The binder covered an exposed strand edge and the flanking helices of the molybdopterin synthase catalytic subunit from Desulfobacterales. All structures and outcomes here come from a computational model and remain unverified by experiment.

Target sequence: MDQNRLINQIKTSADYDRVGMILTHHGVVRATSRDGRPVSGVRLEVNRDRIDEIIDTEKQQPGIVEILVEITETTELAVGDDIMLIAVAGDFRENVLDCMARMIDAVKKRVTAKTEYYE

Starting binder, a 90-residue minibinder: GINVKVKAIIEILVKEKGELKVKTVEAELLPSGFISAEIKDEEGNVVPHVLQFLEVEPDDTDEEIKAKALKEAEELAEAMKKFLEKVLNQ

In silico complex, binder last:
């Protein structure tokens, strides 16, 4: 996954003159879980039908210009493998940061289901 | 394009082994007019890239652009810290 490709796509869009900030989030399989347990791998299930719905909803929020999401096609992931890439472009920092926080939460709750395997 | 060279060190939060830790990254002003920072933790996880446009006036001097860029980098660091604290804890 290449964040620069998403950033370049935003820079070439018709609405780029409205963009004051671009923020990317690059999720990978971590070596440790949120509570510190050593991870050996992840099994990932993705509900791709919900991605476009979430994007359309969040693009209606104040100051949001574009939202791009990529989620891996791979189901069984090793530590260090790419999971997802999100890019948010908007007018002001506050709007972009709030949107990204909601995007990460929505993807975790409604799009992906992760099963972590531990050492 | 902007020809002034500006780099700043900003502090961000990362989560390592269940704890929030402060890390430093380098932000720079690009010729495009964006302040850019690439943020990685030791495990390669990330908010990998922040690009924030720096608003300048047509007659700003190089010194005025530098001062604005350093101020915006500081404000960006504070905003990113609050954002990462929210995202990494929830």
């Amino acid at each position: 996954m290449d964040q620069n490709r998403l950033i370049n796509q935003i820079k070439t869009s018709a609405d780029y003159d409205r963009v004051g900030m671009i923020l990317t989030h690059h999720g990978v399989v971590r070596a440790t879980s949120r509570d510190g347990r050593p991870v050996s791998g992840v099994r990932l299930e993705v509900n791709r039908d919900r991605i476009d719905e979430i994007i359309d909803t969040e693009k209606q929020q104040p100051g949001i210009v574009e939202i791009l999401v990529e989620i891996t096609e791979t189901t069984e992931l090793a530590v260090g493998d790419d999971i997802m890439l999100i890019a948010v472009a908007g007018d002001f920092r506050e709007n972009v940061l709030d949107c990204m926080a909601r995007m990460i939460d929505a993807v975790k709750k409604r799009v992906t289901a992760k099963t972590e395997y531990y050492e | 394009g902007i020809n002034v060279k500006v780099k700043a060190i900003i502090e961000i939060l990362v989560k390592e082994k269940g704890e929030l830790k402060v890390k430093t990254v380098e932000a720079e002003l690009l010729p495009s007019g964006f302040i850019s920072a690439e943020i990685k933790d030791e495990e390669g996880n990330v908010v990998p890239h922040v690009l924030q446009f720096l608003e300048v006036e047509p007659d700003d001097t190089d010194e005025e652009i530098k001062a604005k860029a350093l101020k915006e980098a500081e404000e960006l660091a504070e905003a990113m810290k609050k954002f990462l604290e929210k995202v990494l804890n929830q």

At the start, the binder's fourth strand paired with the target's backbone at G20, I22 and T24, while its helix lay across target L23, R93, L97, M100, A101 and I104. Each replacement was made in the binder, on the running best.

## Design 1: V47→L

Versus the starting binder, the V47→L variant was probably much the stronger binder. In the fourth strand, valine had grazed target T24 and H25; leucine also brushed H26. Its longer reach may have helped, though such light contacts hardly explain so large a gain. L47 was carried forward.

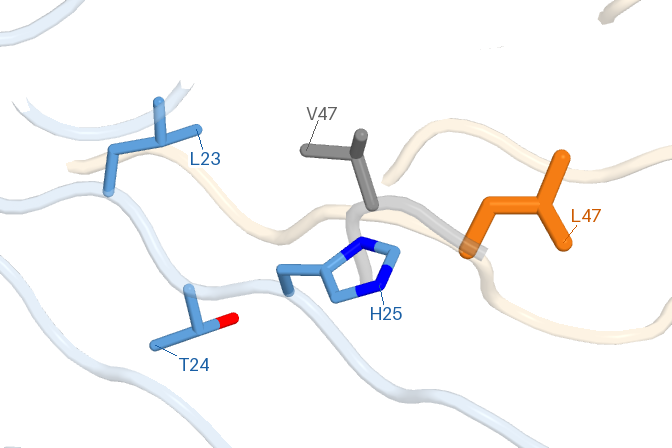
V47→L beside target L23, T24 and H25, with the old side chain gray, the new one orange and target residues blue. Throughout, dashed lines are the polar contacts of just the one model drawn; only those that persist from model to model count as bonds in the text.

## Design 2: V50→N

With V50→N, the binder was expected to bind far less tightly. Valine had rested against target M21, and the variant could not be placed with confidence. Asparagine is polar and favors strands less, so it plausibly upset both packing and pairing. V50 stayed.

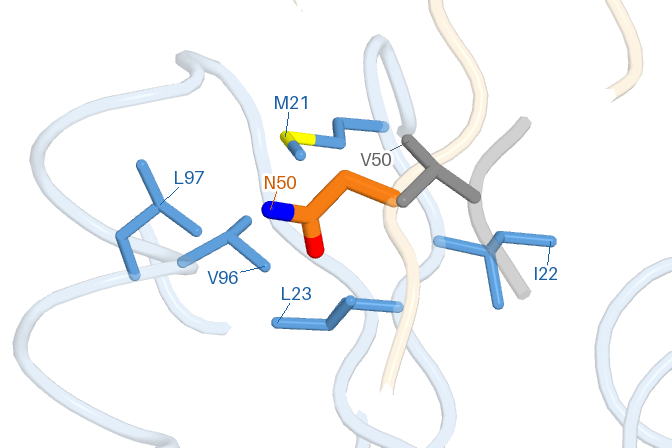
V50→N laid onto the earlier pose, with target M21, I22, L23, V96 and L97.

## Design 3: L47→Y

After L47→Y, the model showed a large loss in affinity. Leucine's light touch on target T24, H25 and H26 gave way to no lasting contact, although binder V46 now met H26. The site may accommodate leucine but not a rigid ring. L47 stayed.

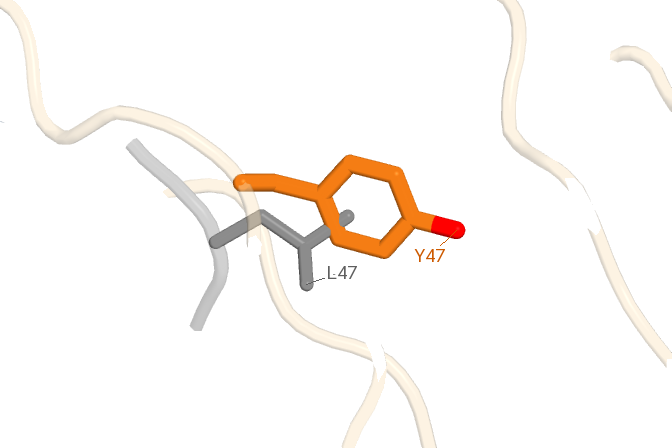
L47→Y, with no target residue near enough to draw.

## Design 4: E75→Y

The replacement E75→Y made the predicted hold on the target much looser. Both side chains only skimmed target R93 from the binder's helix, but binder Q52 lost its hydrogen bond to that arginine and A79 its packing there. Trading a nearby negative charge for a bulky ring may have unsettled R93. E75 stayed.

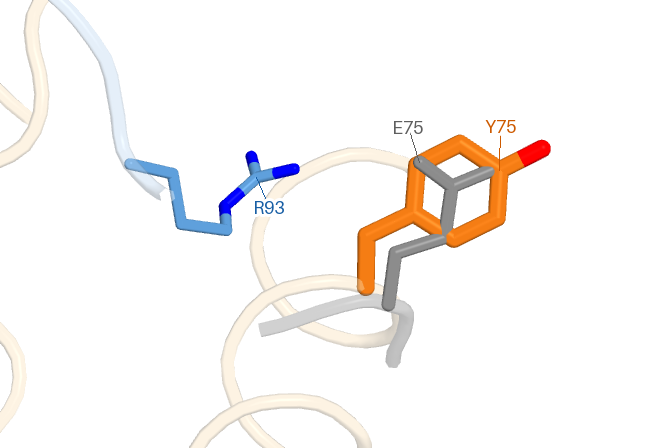
E75→Y beside target R93.

## Design 5: H49→L

Once H49→L was made, the binder was predicted to grip more tightly than the running best. Histidine had packed against target Q3; leucine added I7 and kept the backbone hydrogen bonds to T24. A nonpolar side chain probably suited that isoleucine better. L49 was carried forward.

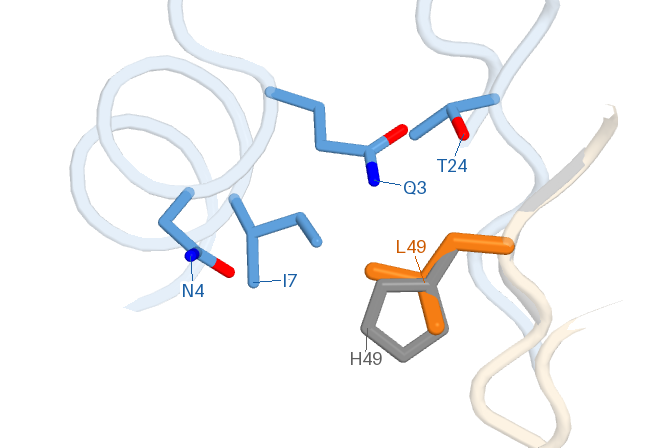
H49→L with target Q3, N4, I7 and T24.

## Design 6: V87→A

When the binder took on V87→A, its predicted engagement was severely impaired. Valine had reached from the binder's helix to target A101 and I104, whereas alanine made no steady contact. It was presumably too short to cover this hydrophobic patch. V87 stayed.

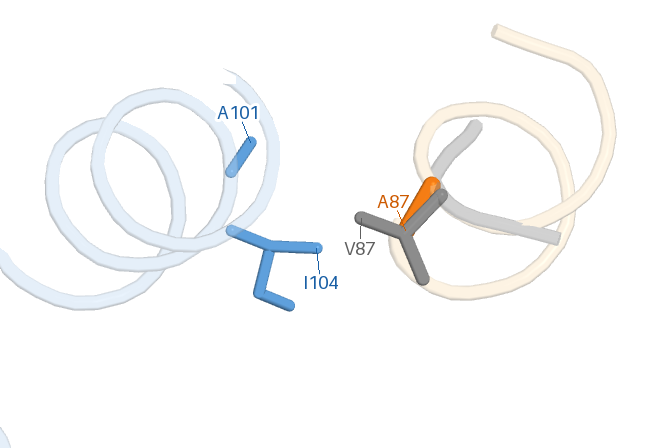
V87→A facing target A101 and I104.

## Design 7: F34→L

Versus the running best, the F34→L variant was probably a far weaker binder. Phenylalanine, in the third strand, had lain against target Y16. Leucine merely grazed target K11, and binder F53 met Y16 instead, apparently without compensating. An aromatic ring may fit this spot better. F34 stayed.

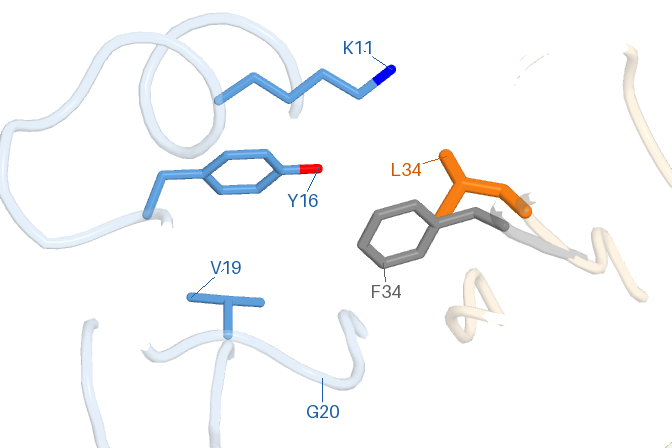
F34→L with target K11, Y16, V19 and G20.

## Design 8: P48→W

With P48→W, the binder was expected to bind more tightly. Proline had scarcely reached target L23 and T24; tryptophan packed against L23, H25 and I104. Binder V46 gained backbone hydrogen bonding to target Q3, and L47 to H25 and H26, while binder F34 eased off target Y16. Proline lacks a backbone NH and distorts strands, so its removal may have let the pairing extend. W48 was carried forward.

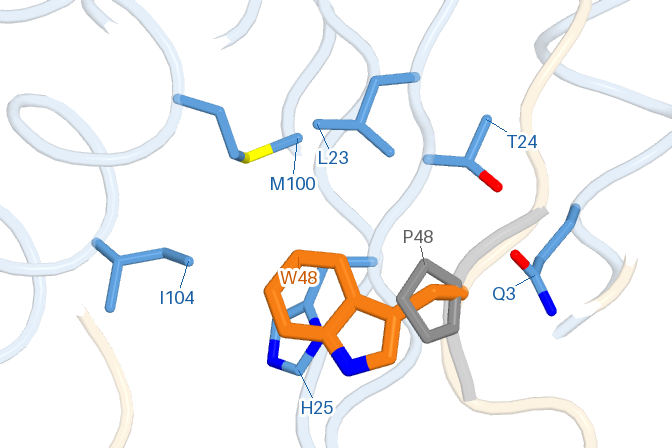
P48→W with target Q3, L23, T24, H25, M100 and I104.

## Design 9: D59→S

After D59→S, modelled affinity was about level with the running best. Neither residue at this loop position made steady contact with the target, which probably made the lost charge unimportant. D59 stayed.

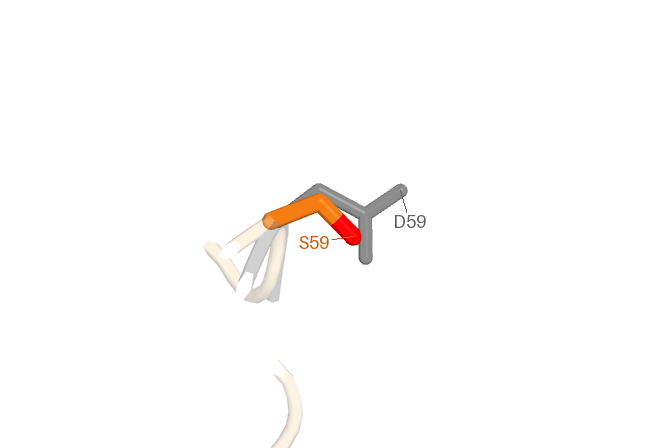
D59→S, with no target residue close enough to show.

## Design 10: E43→D

The replacement E43→D left the predicted hold neither tighter nor looser. This loop glutamate had hydrogen-bonded to target T32 in the starting binder but no longer had a steady partner. The shorter aspartate found none either. E43 stayed.

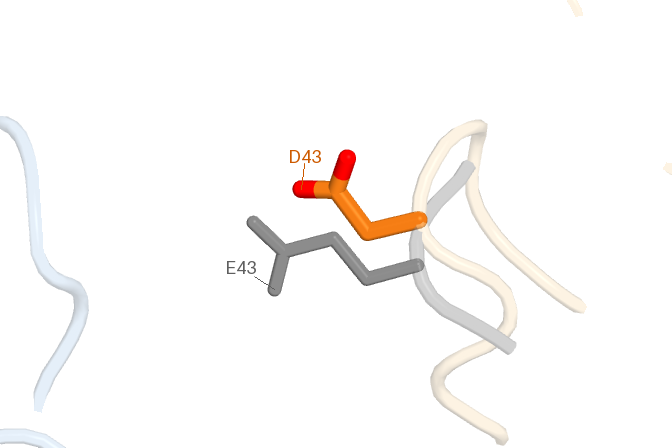
E43→D, with no target residue within drawing range.

## Design 11: W48→Y

Once W48→Y was made, the binder was predicted to grip about as tightly as the running best. Tyrosine covered the same target L23, H25 and I104, suggesting that either ring served. Backbone hydrogen bonds from binder V46 to target Q3 and L47 to H25 lapsed without evident cost. W48 stayed.

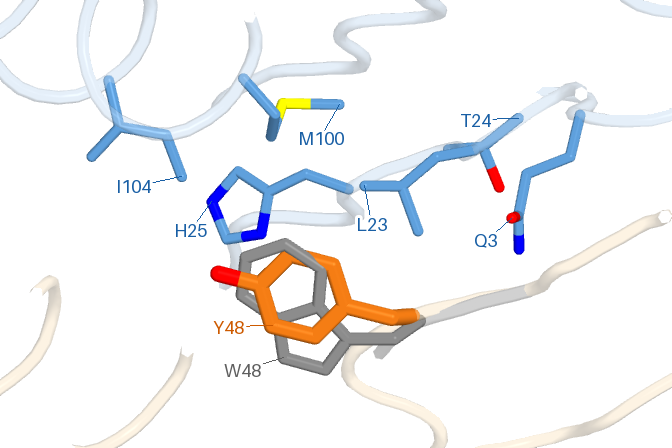
W48→Y with target Q3, L23, T24, H25, M100 and I104.

## Design 12: F34→W

When the binder took on F34→W, its engagement was likely preserved. Phenylalanine by now only brushed target Y16, V19 and G20, and tryptophan packed against them. The fuller contact brought no clear benefit, but unlike leucine, this replacement kept an aromatic ring. F34 stayed.

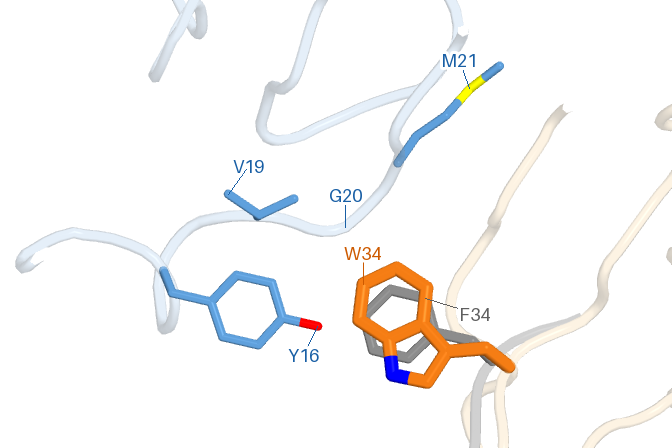
F34→W with target Y16, V19, G20 and M21.

## Design 13: W48→N

Versus the running best, the W48→N variant was probably an equally good binder. Asparagine kept the packing on target L23 and hydrogen-bonded to H25 and the T24 backbone, while binder F83 took over contact with target I104. With tryptophan, tyrosine and asparagine all comparable, the earlier gain may have owed more to removing proline than to adding bulk. W48 stayed.

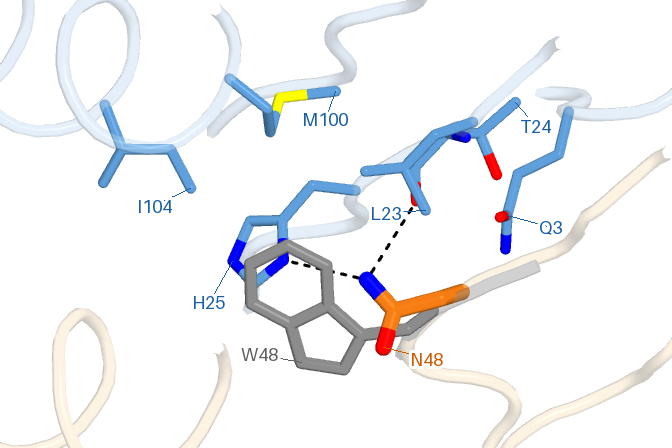
W48→N with target Q3, L23, T24, H25, M100 and I104.

## Design 14: L51→F

With L51→F, the binder was expected to bind about as tightly. Phenylalanine kept leucine's packing on target I7 and its backbone pairing with I22, but lost the packing against I22. The retained contacts apparently sufficed. L51 stayed.

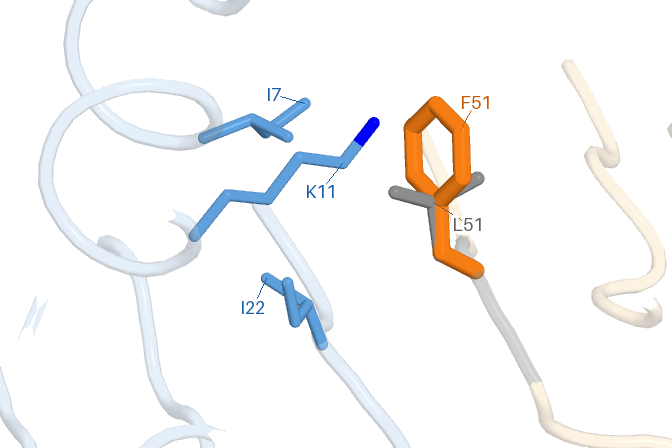
L51→F with target I7, K11 and I22.

## Design 15: F83→L

After F83→L, predicted affinity was roughly unchanged. Phenylalanine had spanned target L23, L97, M100 and A101 from the binder's helix; leucine kept only A101. Binder V50 picked up target L23, but the contacts do not fully explain why so much packing was dispensable. F83 stayed.

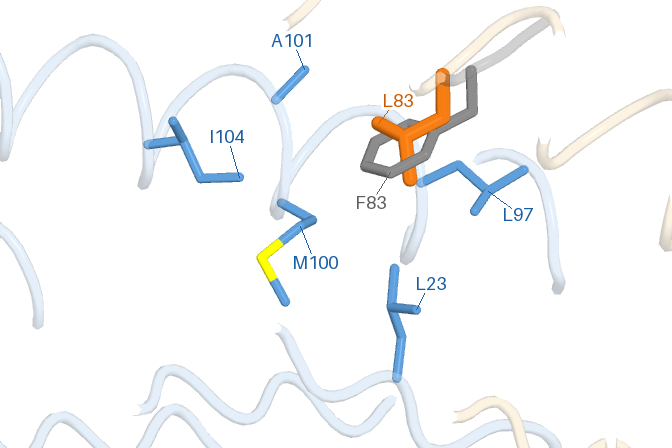
F83→L with target L23, L97, M100, A101 and I104.

## Design 16: M80→I

The replacement M80→I left the modelled hold much the same. Methionine, in the helix, had only grazed target L23 and L97, so little was probably lost when isoleucine made no lasting contact. Binder W48 also gained packing on target M100. M80 stayed.

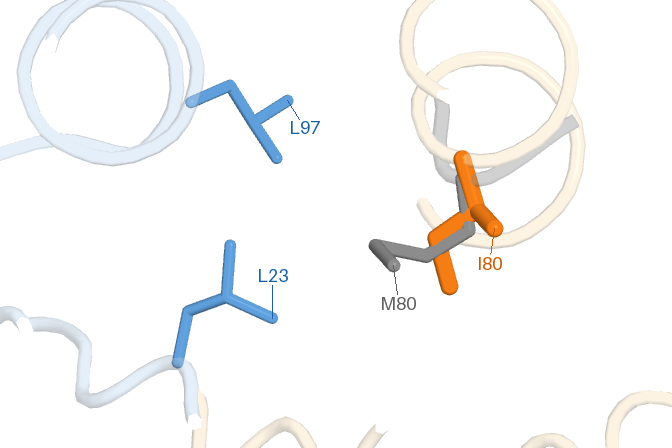
M80→I near target L23 and L97.

## Design 17: Q52→L

Once Q52→L was made, the binder was expected to grip about as tightly as the running best. This strand position exchanged a hydrogen bond to target R93 for packing against target M21, and the changes may have offset each other. Q52 stayed.

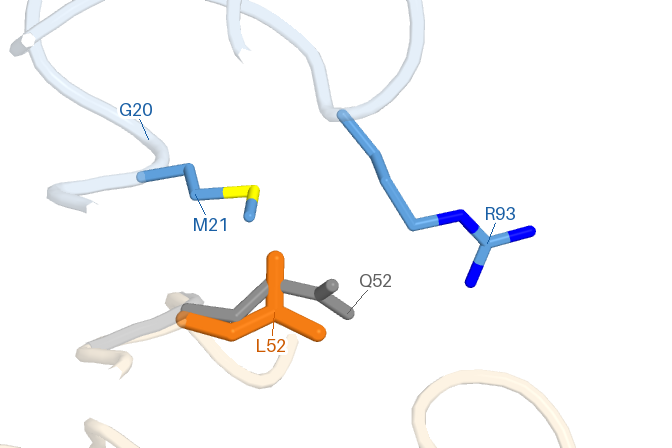
Q52→L with target G20, M21 and R93.

## The overall best

Design 8 was the best overall, combining V47→L, H49→L and P48→W. It had a confidently modelled interface and was predicted to bind far better than the starting binder.

Final sequence: GINVKVKAIIEILVKEKGELKVKTVEAELLPSGFISAEIKDEEGNVLWLVLQFLEVEPDDTDEEIKAKALKEAEELAEAMKKFLEKVLNQ

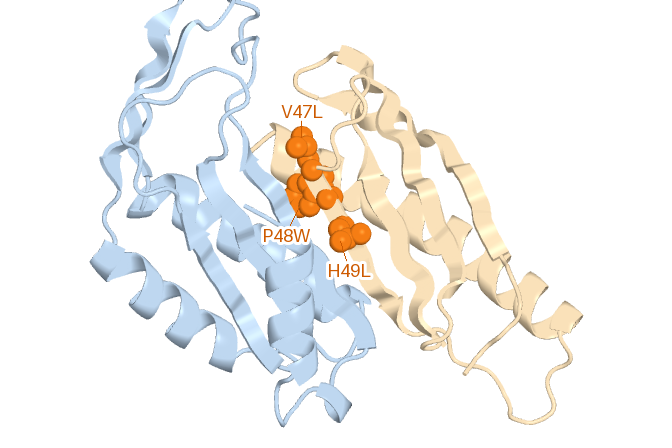
The whole final complex, with the target pale blue, the binder pale orange and side chains changed from the start as orange spheres.

## What the target wants

The predictions favored a binder strand paired with target G20, I22, T24 and H26. Along it, they preferred leucine at binder position 47 over valine or tyrosine, leucine at 49 against target I7, and valine at 50 against target M21. Position 48 accepted aromatic or polar alternatives to proline, and 51 accepted leucine or phenylalanine.

Beyond the strand, they favored an aromatic residue at binder position 34 near target Y16, valine at 87 against the target helix around A101, and glutamate at 75 near target R93, which also formed a salt bridge with binder E72. Binder positions 43, 52, 59, 80 and 83 each tolerated the replacement tried.

The choices to avoid, as modelled, were proline at 48, asparagine at 50, tyrosine at 47 or 75, leucine at 34 and alanine at 87.